Side-chain swaps in a nanobody designed against an EthD domain-containing protein

The starting design was a 116-residue nanobody (VHH) modelled against a mostly helical patch on an EthD domain-containing protein from the fungal family Ceratocystidaceae. Nothing was measured experimentally: all structures and effects on binding are computational predictions.

Target sequence: MSGTGTFSVSFTYVNDPKASFDLDYYLKTHMPLVESKWKEFGLLGYKVVQYDTSDPDNQPPLRVVCISTWKDEASWKNAFAQSCTAAILDDVPNFSSIPVKPYTGIFY

Starting nanobody: EVQLVESGGGQVETGGSLRLSCQASGSISSIDFVAWFRQRPGKEREFVATIWIADGSITYGSSVKGRFTISRDNAKSTVYLQMNSLKPEDTAVYYCYALKGFRYSWGQGTQVTVSS

A model of the two together, with the target as the first chain:
Amino acid sequence: MSGTGTFSVSFTYVNDPKASFDLDYYLKTHMPLVESKWKEFGLLGYKVVQYDTSDPDNQPPLRVVCISTWKDEASWKNAFAQSCTAAILDDVPNFSSIPVKPYTGIFY
Amino acid sequence: EVQLVESGGGQVETGGSLRLSCQASGSISSIDFVAWFRQRPGKEREFVATIWIADGSITYGSSVKGRFTISRDNAKSTVYLQMNSLKPEDTAVYYCYALKGFRYSWGQGTQVTVSS
Repeated sequence: MSGTGTFSVSFTYVNDPKASFDLDYYLKTHMPLVESKWKEFGLLGYKVVQYDTSDPDNQPPLRVVCISTWKDEASWKNAFAQSCTAAILDDVPNFSSIPVKPYTGIFY
Repeated sequence: EVQLVESGGGQVETGGSLRLSCQASGSISSIDFVAWFRQRPGKEREFVATIWIADGSITYGSSVKGRFTISRDNAKSTVYLQMNSLKPEDTAVYYCYALKGFRYSWGQGTQVTVSS
């Protein structure tokens, strides 16, 4: 998937008990849309993590994270600045009741 | 939602200069990035320039690199597009776009007309 030094963007969704997140829509509709728009601008791939919230004594701060892999930081910034990104962001309310938060990083 | 108001458009001769302003509601220090796009007559909206507010990193579209400069003034909550060496093909409606916490806004646009 990725090697040391590969640029990553994690798209995070907080574990708010009042929030909803439709994982089926996310996987079947939203992420194909993301790929269709950003692949030409350097998106290499992604993996989605849904955290275990079943233990009331061990609640994670995040419910879902999409860990994406990019050609480099410049490619990510260029992709995010494209007008097509509006379509991606406009789709978020169709599966999540809270805003997504991105975090950039490097794989090691 | 961030409110955006563009200004500074107008008519200028080939080779001239204009400075566009995009004023944001509230502090721009809380905005992730601001971008300029333009729509030439009969064309799709195209990327012009972006500035990421926190780290100041900048990207230009290839057709404007070296001629246009994006900058910001945090105290005025304003992002600028300095347009030099203007050509007739730069004639377009210029739109400001901002992202804050994954909420986005477009401005209403400002017309730039470059006469030959």

Residues are numbered sequentially along each chain, not by an antibody scheme. The nanobody's three binding loops converged on the target's helical Phe80, which touched Phe33 of CDR1, Trp52 of CDR2, and Leu99 and Phe102 of CDR3. On one side, the nanobody's Trp52, Asp55 and Ser57 surrounded the target's Lys77. On the other, its Phe102 reached a hydrophobic patch that included the target's Phe11, Leu89 and Val100, while its Tyr104 hydrogen-bonded to the target's Asp90. The framework residue Phe37 rested against the target's Gln82 and Ser83.

Every swap was made in the nanobody. Each variant was built from, and compared with, the best design so far, called the reference.

1. Asp55→Trp with Thr59→Leu, both in CDR2, was predicted to be damaging. Asp55 had formed a salt bridge with the target's Lys77, although it also lay near the like-charged Glu73; Thr59 had only grazed the target's Asn78. The variant could not be placed reliably, so its contacts were unknown. Losing the salt bridge may have outweighed any relief from repulsion, but the two swaps could not be separated.

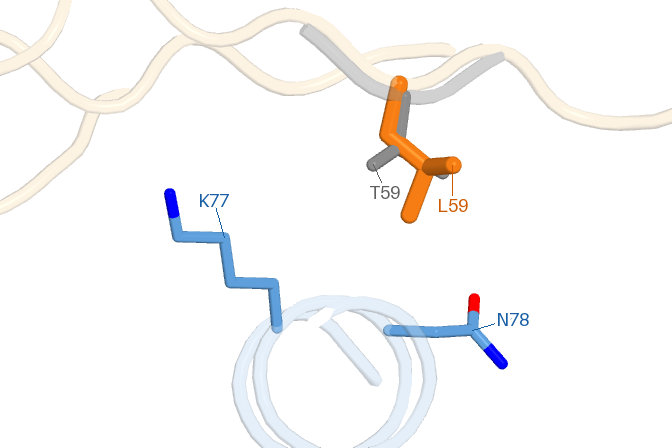
Thr59→Leu near the target's Lys77 and Asn78, overlaid on the reference pose, with the old side chain gray, the new one orange and target residues blue. In every panel, a dashed line is a polar contact in that particular model; the text goes by what most predictions agree on, which may be fewer bonds.

2. Trp52→Asp in CDR2 and Tyr104→Phe in CDR3 were together predicted to be damaging. Trp52 had lain against the target's Lys77 and Phe80, and Tyr104 against its Ala86, Leu89 and Asp90. Aspartate lacks the broad face of tryptophan, and phenylalanine lacks the hydroxyl with which tyrosine can bond to Asp90. Either loss could have mattered, and no dependable model of the complex emerged.

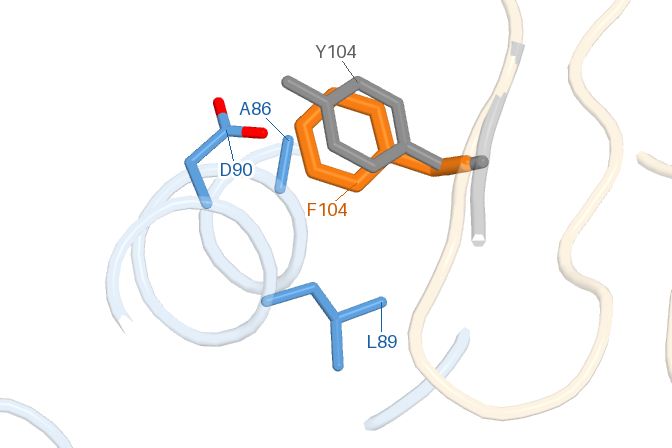
Tyr104→Phe beside the target's Ala86, Leu89 and Asp90, overlaid on the reference pose.

3. A variant carrying Asp55→Ser and Leu99→Val was predicted to be damaging, and its position on the target was uncertain. Serine removed the charge that had paired with the target's Lys77. Valine remained hydrophobic but was a carbon shorter than the CDR3 leucine, which had touched the target's Phe80 and Leu89. A lost ion pair, looser packing or both could have been responsible.

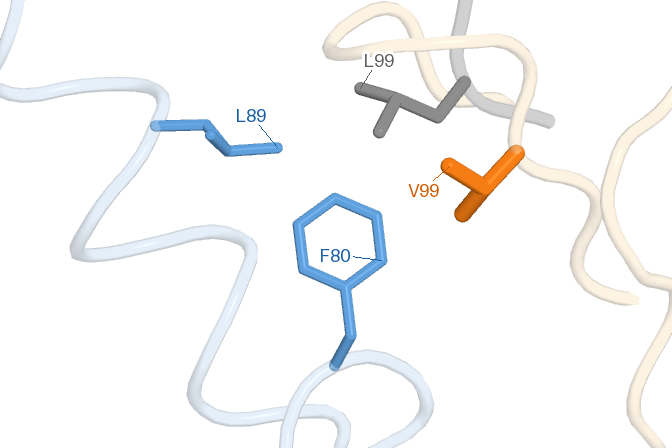
Leu99→Val with the target's Phe80 and Leu89.

4. Combining Asp32→Asn in CDR1 with Trp52→Phe was predicted to be damaging. Asp32 had made no consistent contact with the target, whereas Trp52 had covered the target's Lys77 and Phe80. The smaller phenyl ring may have been an inadequate substitute for the indole. With no trustworthy pose, however, an effect of the neutralized Asp32 could not be excluded.

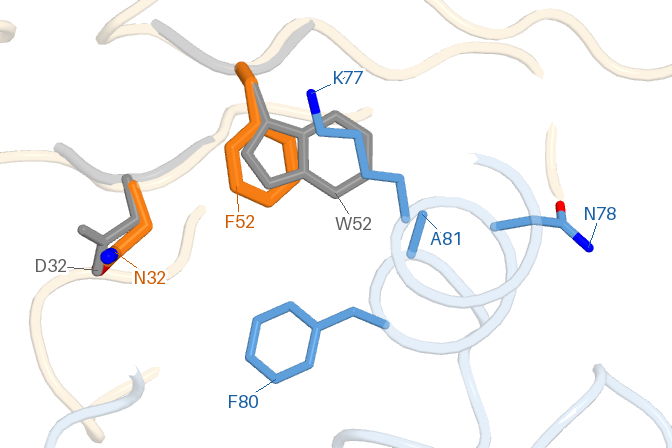
Trp52→Phe and Asp32→Asn with the target's Lys77, Asn78, Phe80 and Ala81, overlaid on the reference pose.

5. Trp52→Asp on its own was predicted to be damaging and left the binding mode unresolved. A carboxylate might seem a natural partner for the target's Lys77, but lysine also has a long hydrocarbon stem, and Phe80 lay alongside. The result suggested that this position needed to cover nonpolar surface. Because this swap was harmful alone, variant 2 revealed little about Tyr104→Phe.

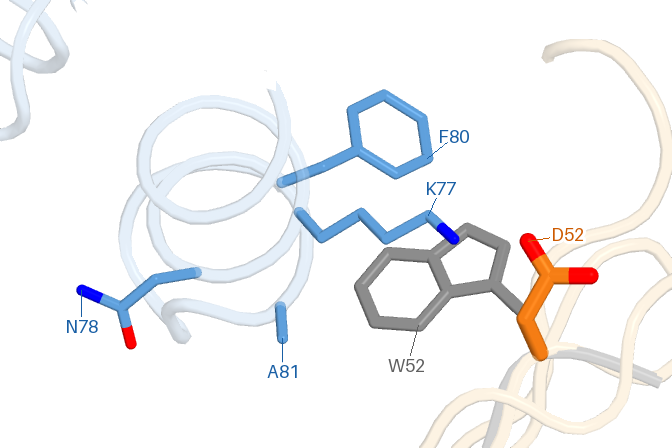
Trp52→Asp near the target's Lys77, Asn78, Phe80 and Ala81, overlaid on the reference pose.

6. Trp52→Glu together with Leu99→Glu was predicted to be damaging. Both original side chains had touched the target's Phe80, and Leu99 had also met its Leu89. No convincing placement was found for the variant. Burying carboxylates against such residues would strip away their water with little compensation, a likely cost at either position.

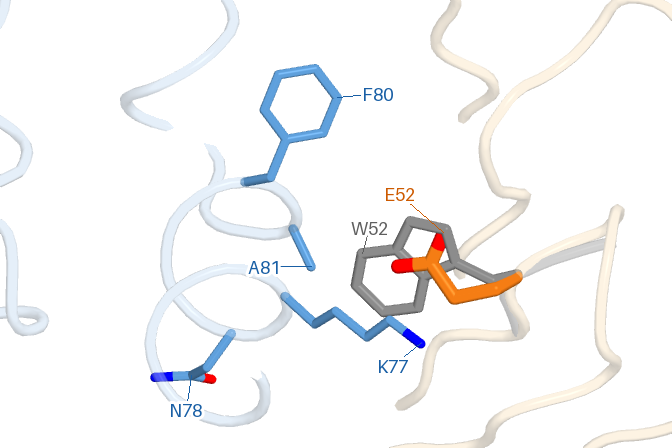
Trp52→Glu near the target's Lys77, Asn78, Phe80 and Ala81, overlaid on the reference pose.

7. Ala54→Gly in CDR2 with Leu99→Ile was predicted to be advantageous, and this variant became the reference. Neither residue at position 54 touched the target consistently. Ile99 kept the contact with the target's Phe80, though not, in this model, with Leu89. Elsewhere, the nanobody's Asp32 and Tyr97 gained contacts with the target's Phe80 and Ser83, respectively. The nanobody's Thr50 lost its contact with the target's Ala81, and Asp55 was no longer close to the target's Glu73. These changes suggested a small reseating, which the flexible glycine, the differently branched isoleucine or both could have allowed.

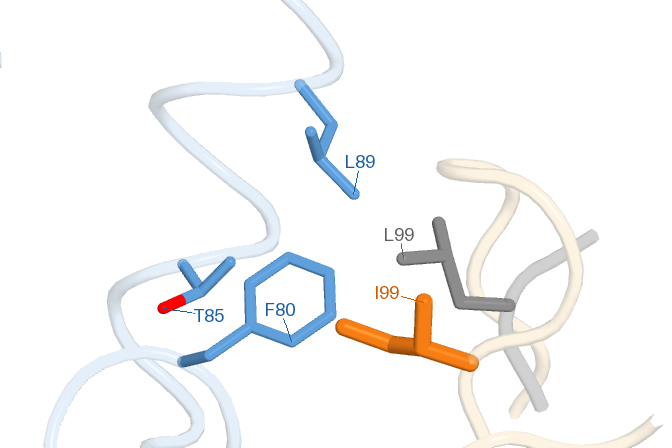
Leu99→Ile with the target's Phe80, Thr85 and Leu89.

8. Ser57→Arg paired with Phe102→Glu was predicted to be severely damaging, with no reliable binding geometry. Ser57 had hydrogen-bonded to the target's Lys77, so arginine would bring like charges together. Phe102 had nestled among the target's Phe11, Phe80, Leu89, Val100 and Pro102, a nonpolar setting poorly suited to glutamate. Each swap offered a plausible explanation.

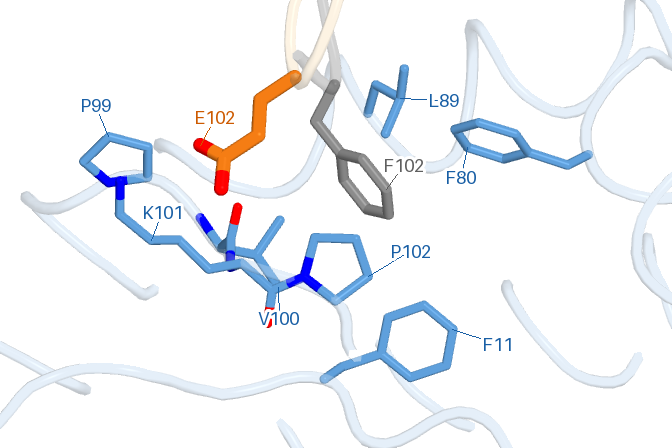
Phe102→Glu amid target residues including Phe11, Phe80, Leu89, Val100 and Pro102, overlaid on the reference pose.

9. The single swap Trp52→Gln was predicted to be severely damaging. The tryptophan's contacts with the target's Lys77 and Phe80 gave way to an uncertain pose. Since glutamine is neutral, unwanted charge could not be the whole problem at this position; loss of the large aromatic surface was the likelier common cause.

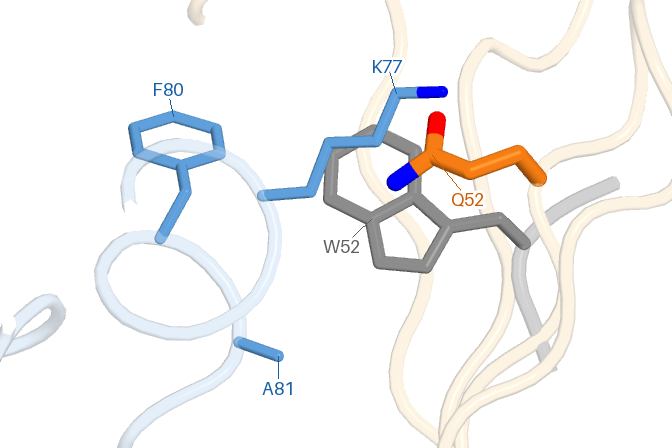
Trp52→Gln with the target's Lys77, Phe80 and Ala81.

10. Trp52→Glu, now made alone, was also predicted to be severely damaging, and the complex could not be modelled with confidence. Glutamate reaches farther than aspartate, yet any attraction to the target's Lys77 apparently failed to replace the indole's packing against that lysine and Phe80.

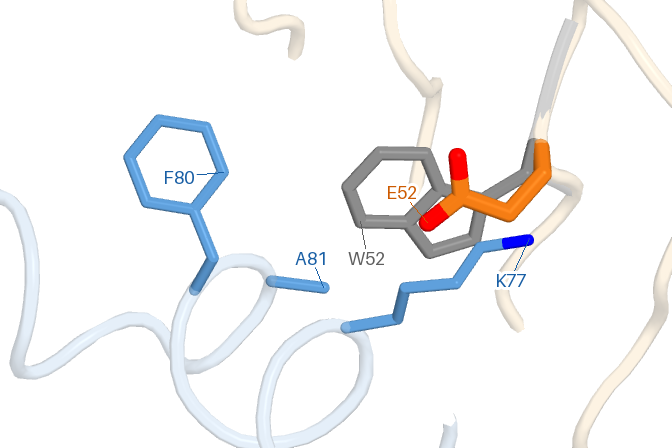
Trp52→Glu near the target's Lys77, Phe80 and Ala81, overlaid on the reference pose.

11. Two CDR3 swaps, Tyr97→Pro and Tyr104→Arg, were jointly predicted to be severely damaging. Tyr97 had rested on the target's Ser83, and proline would both remove that ring and constrain the backbone at the base of the loop. Arginine could in principle pair with the target's Asp90, but might fit Ala86 and Leu89 less well than Tyr104 had. The variant's pose was too uncertain to test either idea.

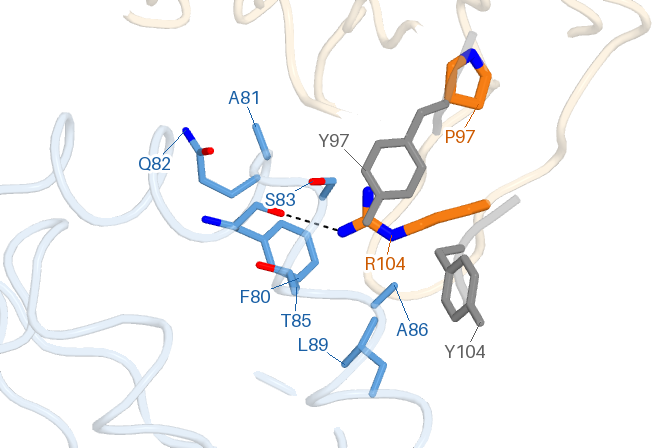
Tyr97→Pro and Tyr104→Arg with target residues including Phe80, Ser83, Ala86 and Leu89.

12. Ile28→Leu in CDR1 was predicted to be advantageous and was carried into a new reference, alongside Gly54 and Ile99. Neither isoleucine nor leucine made a lasting contact with the target, so the contacts did not explain the gain. An indirect effect on the shape of the loop was possible.

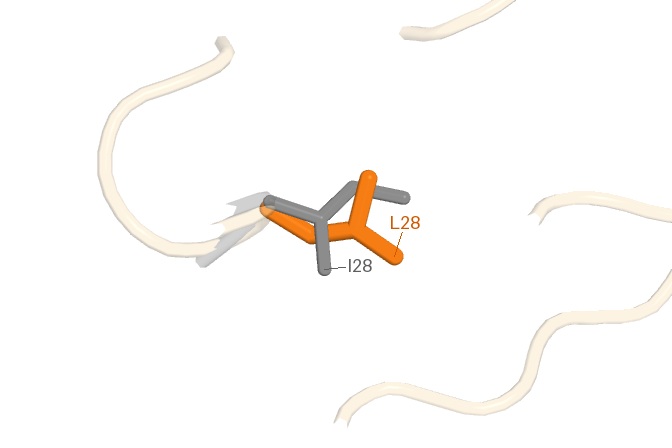
Ile28→Leu, with no target residue near enough to be drawn.

13. Introducing Ser57→Phe and Ile99→Asp was predicted to be severely damaging, and no credible pose resulted. Phenylalanine could not reproduce the serine's hydrogen bond to the target's Lys77. In the current reference, Ile99 touched both Phe80 and Leu89 of the target, so aspartate would put a charge against hydrophobic side chains. This echoed variant 6, although in both cases a second swap shared the possible blame.

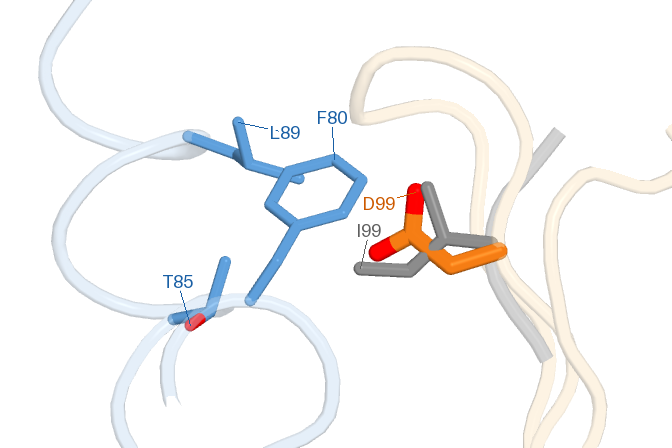
Ile99→Asp near the target's Phe80, Thr85 and Leu89, overlaid on the reference pose.

14. Asp55→Tyr with Tyr97→Leu was predicted to be severely damaging. In this reference, Asp55 again lay near the target's Glu73 while forming its salt bridge to Lys77, and Tyr97 leaned on the target's Ser83. The swaps removed the charge at one site and the aromatic ring at the other, and the nanobody's placement became doubtful. As in variants 1 and 3, the outcome was consistent with a useful salt bridge without proving it.

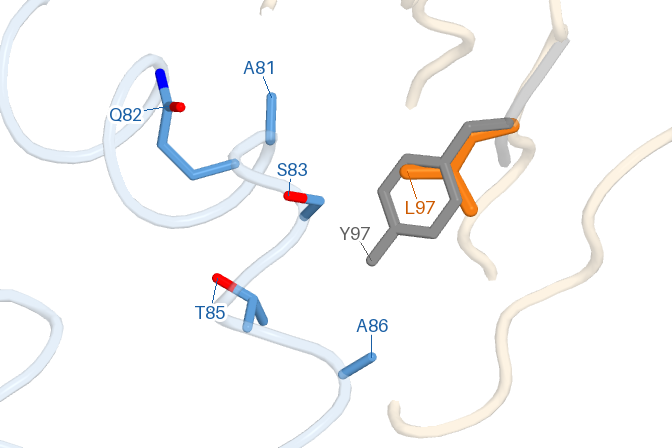
Tyr97→Leu near target residues including Gln82, Ser83 and Ala86, overlaid on the reference pose.

15. Phe33→Tyr and Ser57→Gly, made together, were predicted to be severely damaging. Phe33 had sat against the target's Phe80 and Ala81, where an added hydroxyl might be crowded or lack a partner. Glycine removed the side chain that had bonded to the target's Lys77 and may have loosened CDR2. Without a well-defined pose, the cause remained open.

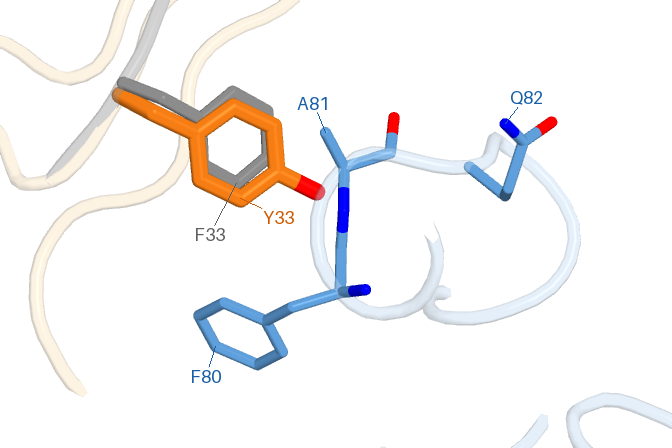
Phe33→Tyr near the target's Phe80, Ala81 and Gln82, overlaid on the reference pose.

16. Ser57→Glu with Phe102→Met was predicted to be highly advantageous, and the variant became the reference. At position 57, the hydrogen bond to the target's Lys77 became a salt bridge, joining the one from Asp55. Met102 retained the phenylalanine's contacts with the target's Phe11, Phe80, Leu89, Val100 and Pro102, showing that a flexible, nonaromatic side chain could occupy this patch in the model. Better charge pairing and a better hydrophobic fit were both plausible, and neither swap was tested alone.

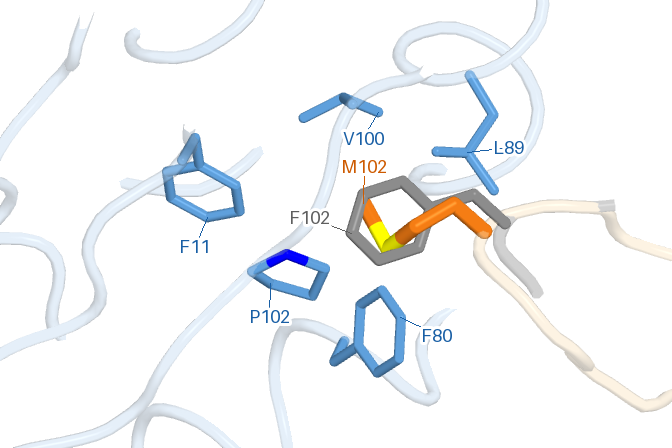
Phe102→Met among the target's Phe11, Phe80, Leu89, Val100 and Pro102.

Variant 16 was the best design overall. It carried Ile28→Leu, Ala54→Gly, Ser57→Glu, Leu99→Ile and Phe102→Met, and was predicted to be far better than the start, with a confidently modelled interface.

Final nanobody: EVQLVESGGGQVETGGSLRLSCQASGSLSSIDFVAWFRQRPGKEREFVATIWIGDGEITYGSSVKGRFTISRDNAKSTVYLQMNSLKPEDTAVYYCYAIKGMRYSWGQGTQVTVSS

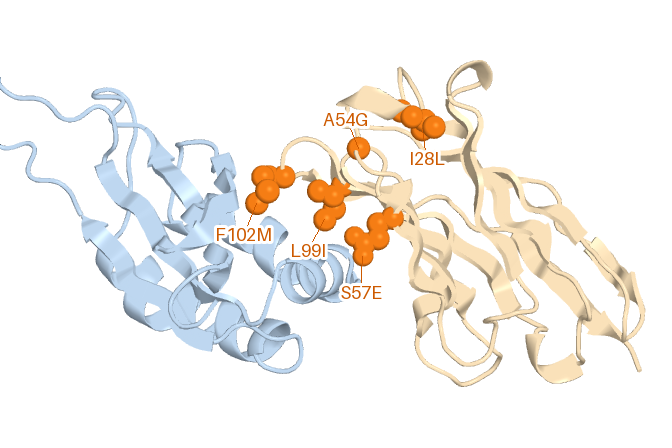
The whole final complex, with the target pale blue, the nanobody pale orange and side chains that differ from the start as orange spheres.

For this target, the predictions favored a binder that enclosed Phe80 with hydrophobic side chains and offered negative charge to Lys77. The clearest requirement was the nanobody's Trp52, which spanned both and was never replaced without a predicted penalty. The favored design left the charge pairing to Asp55 and Glu57. It placed Phe33 on the target's Phe80 and Ala81, Ile99 on Phe80, Thr85 and Leu89, and Met102 in the nonpolar patch around Phe11 and Val100. At the edges, the nanobody's Tyr104 hydrogen-bonded to the target's Asp90 and its Tyr97 to the backbone of the target's Gln82, while Tyr97 and the framework residues Phe37 and Trp106 rested on the target's Ser83.

The predictions argued most directly against smaller polar or acidic residues at nanobody position 52. On the weaker evidence of paired swaps, they also disfavored acids at 99 or 102, losing the acid at 55, arginine, phenylalanine or glycine at 57, and replacing Phe33, Tyr97 or Tyr104.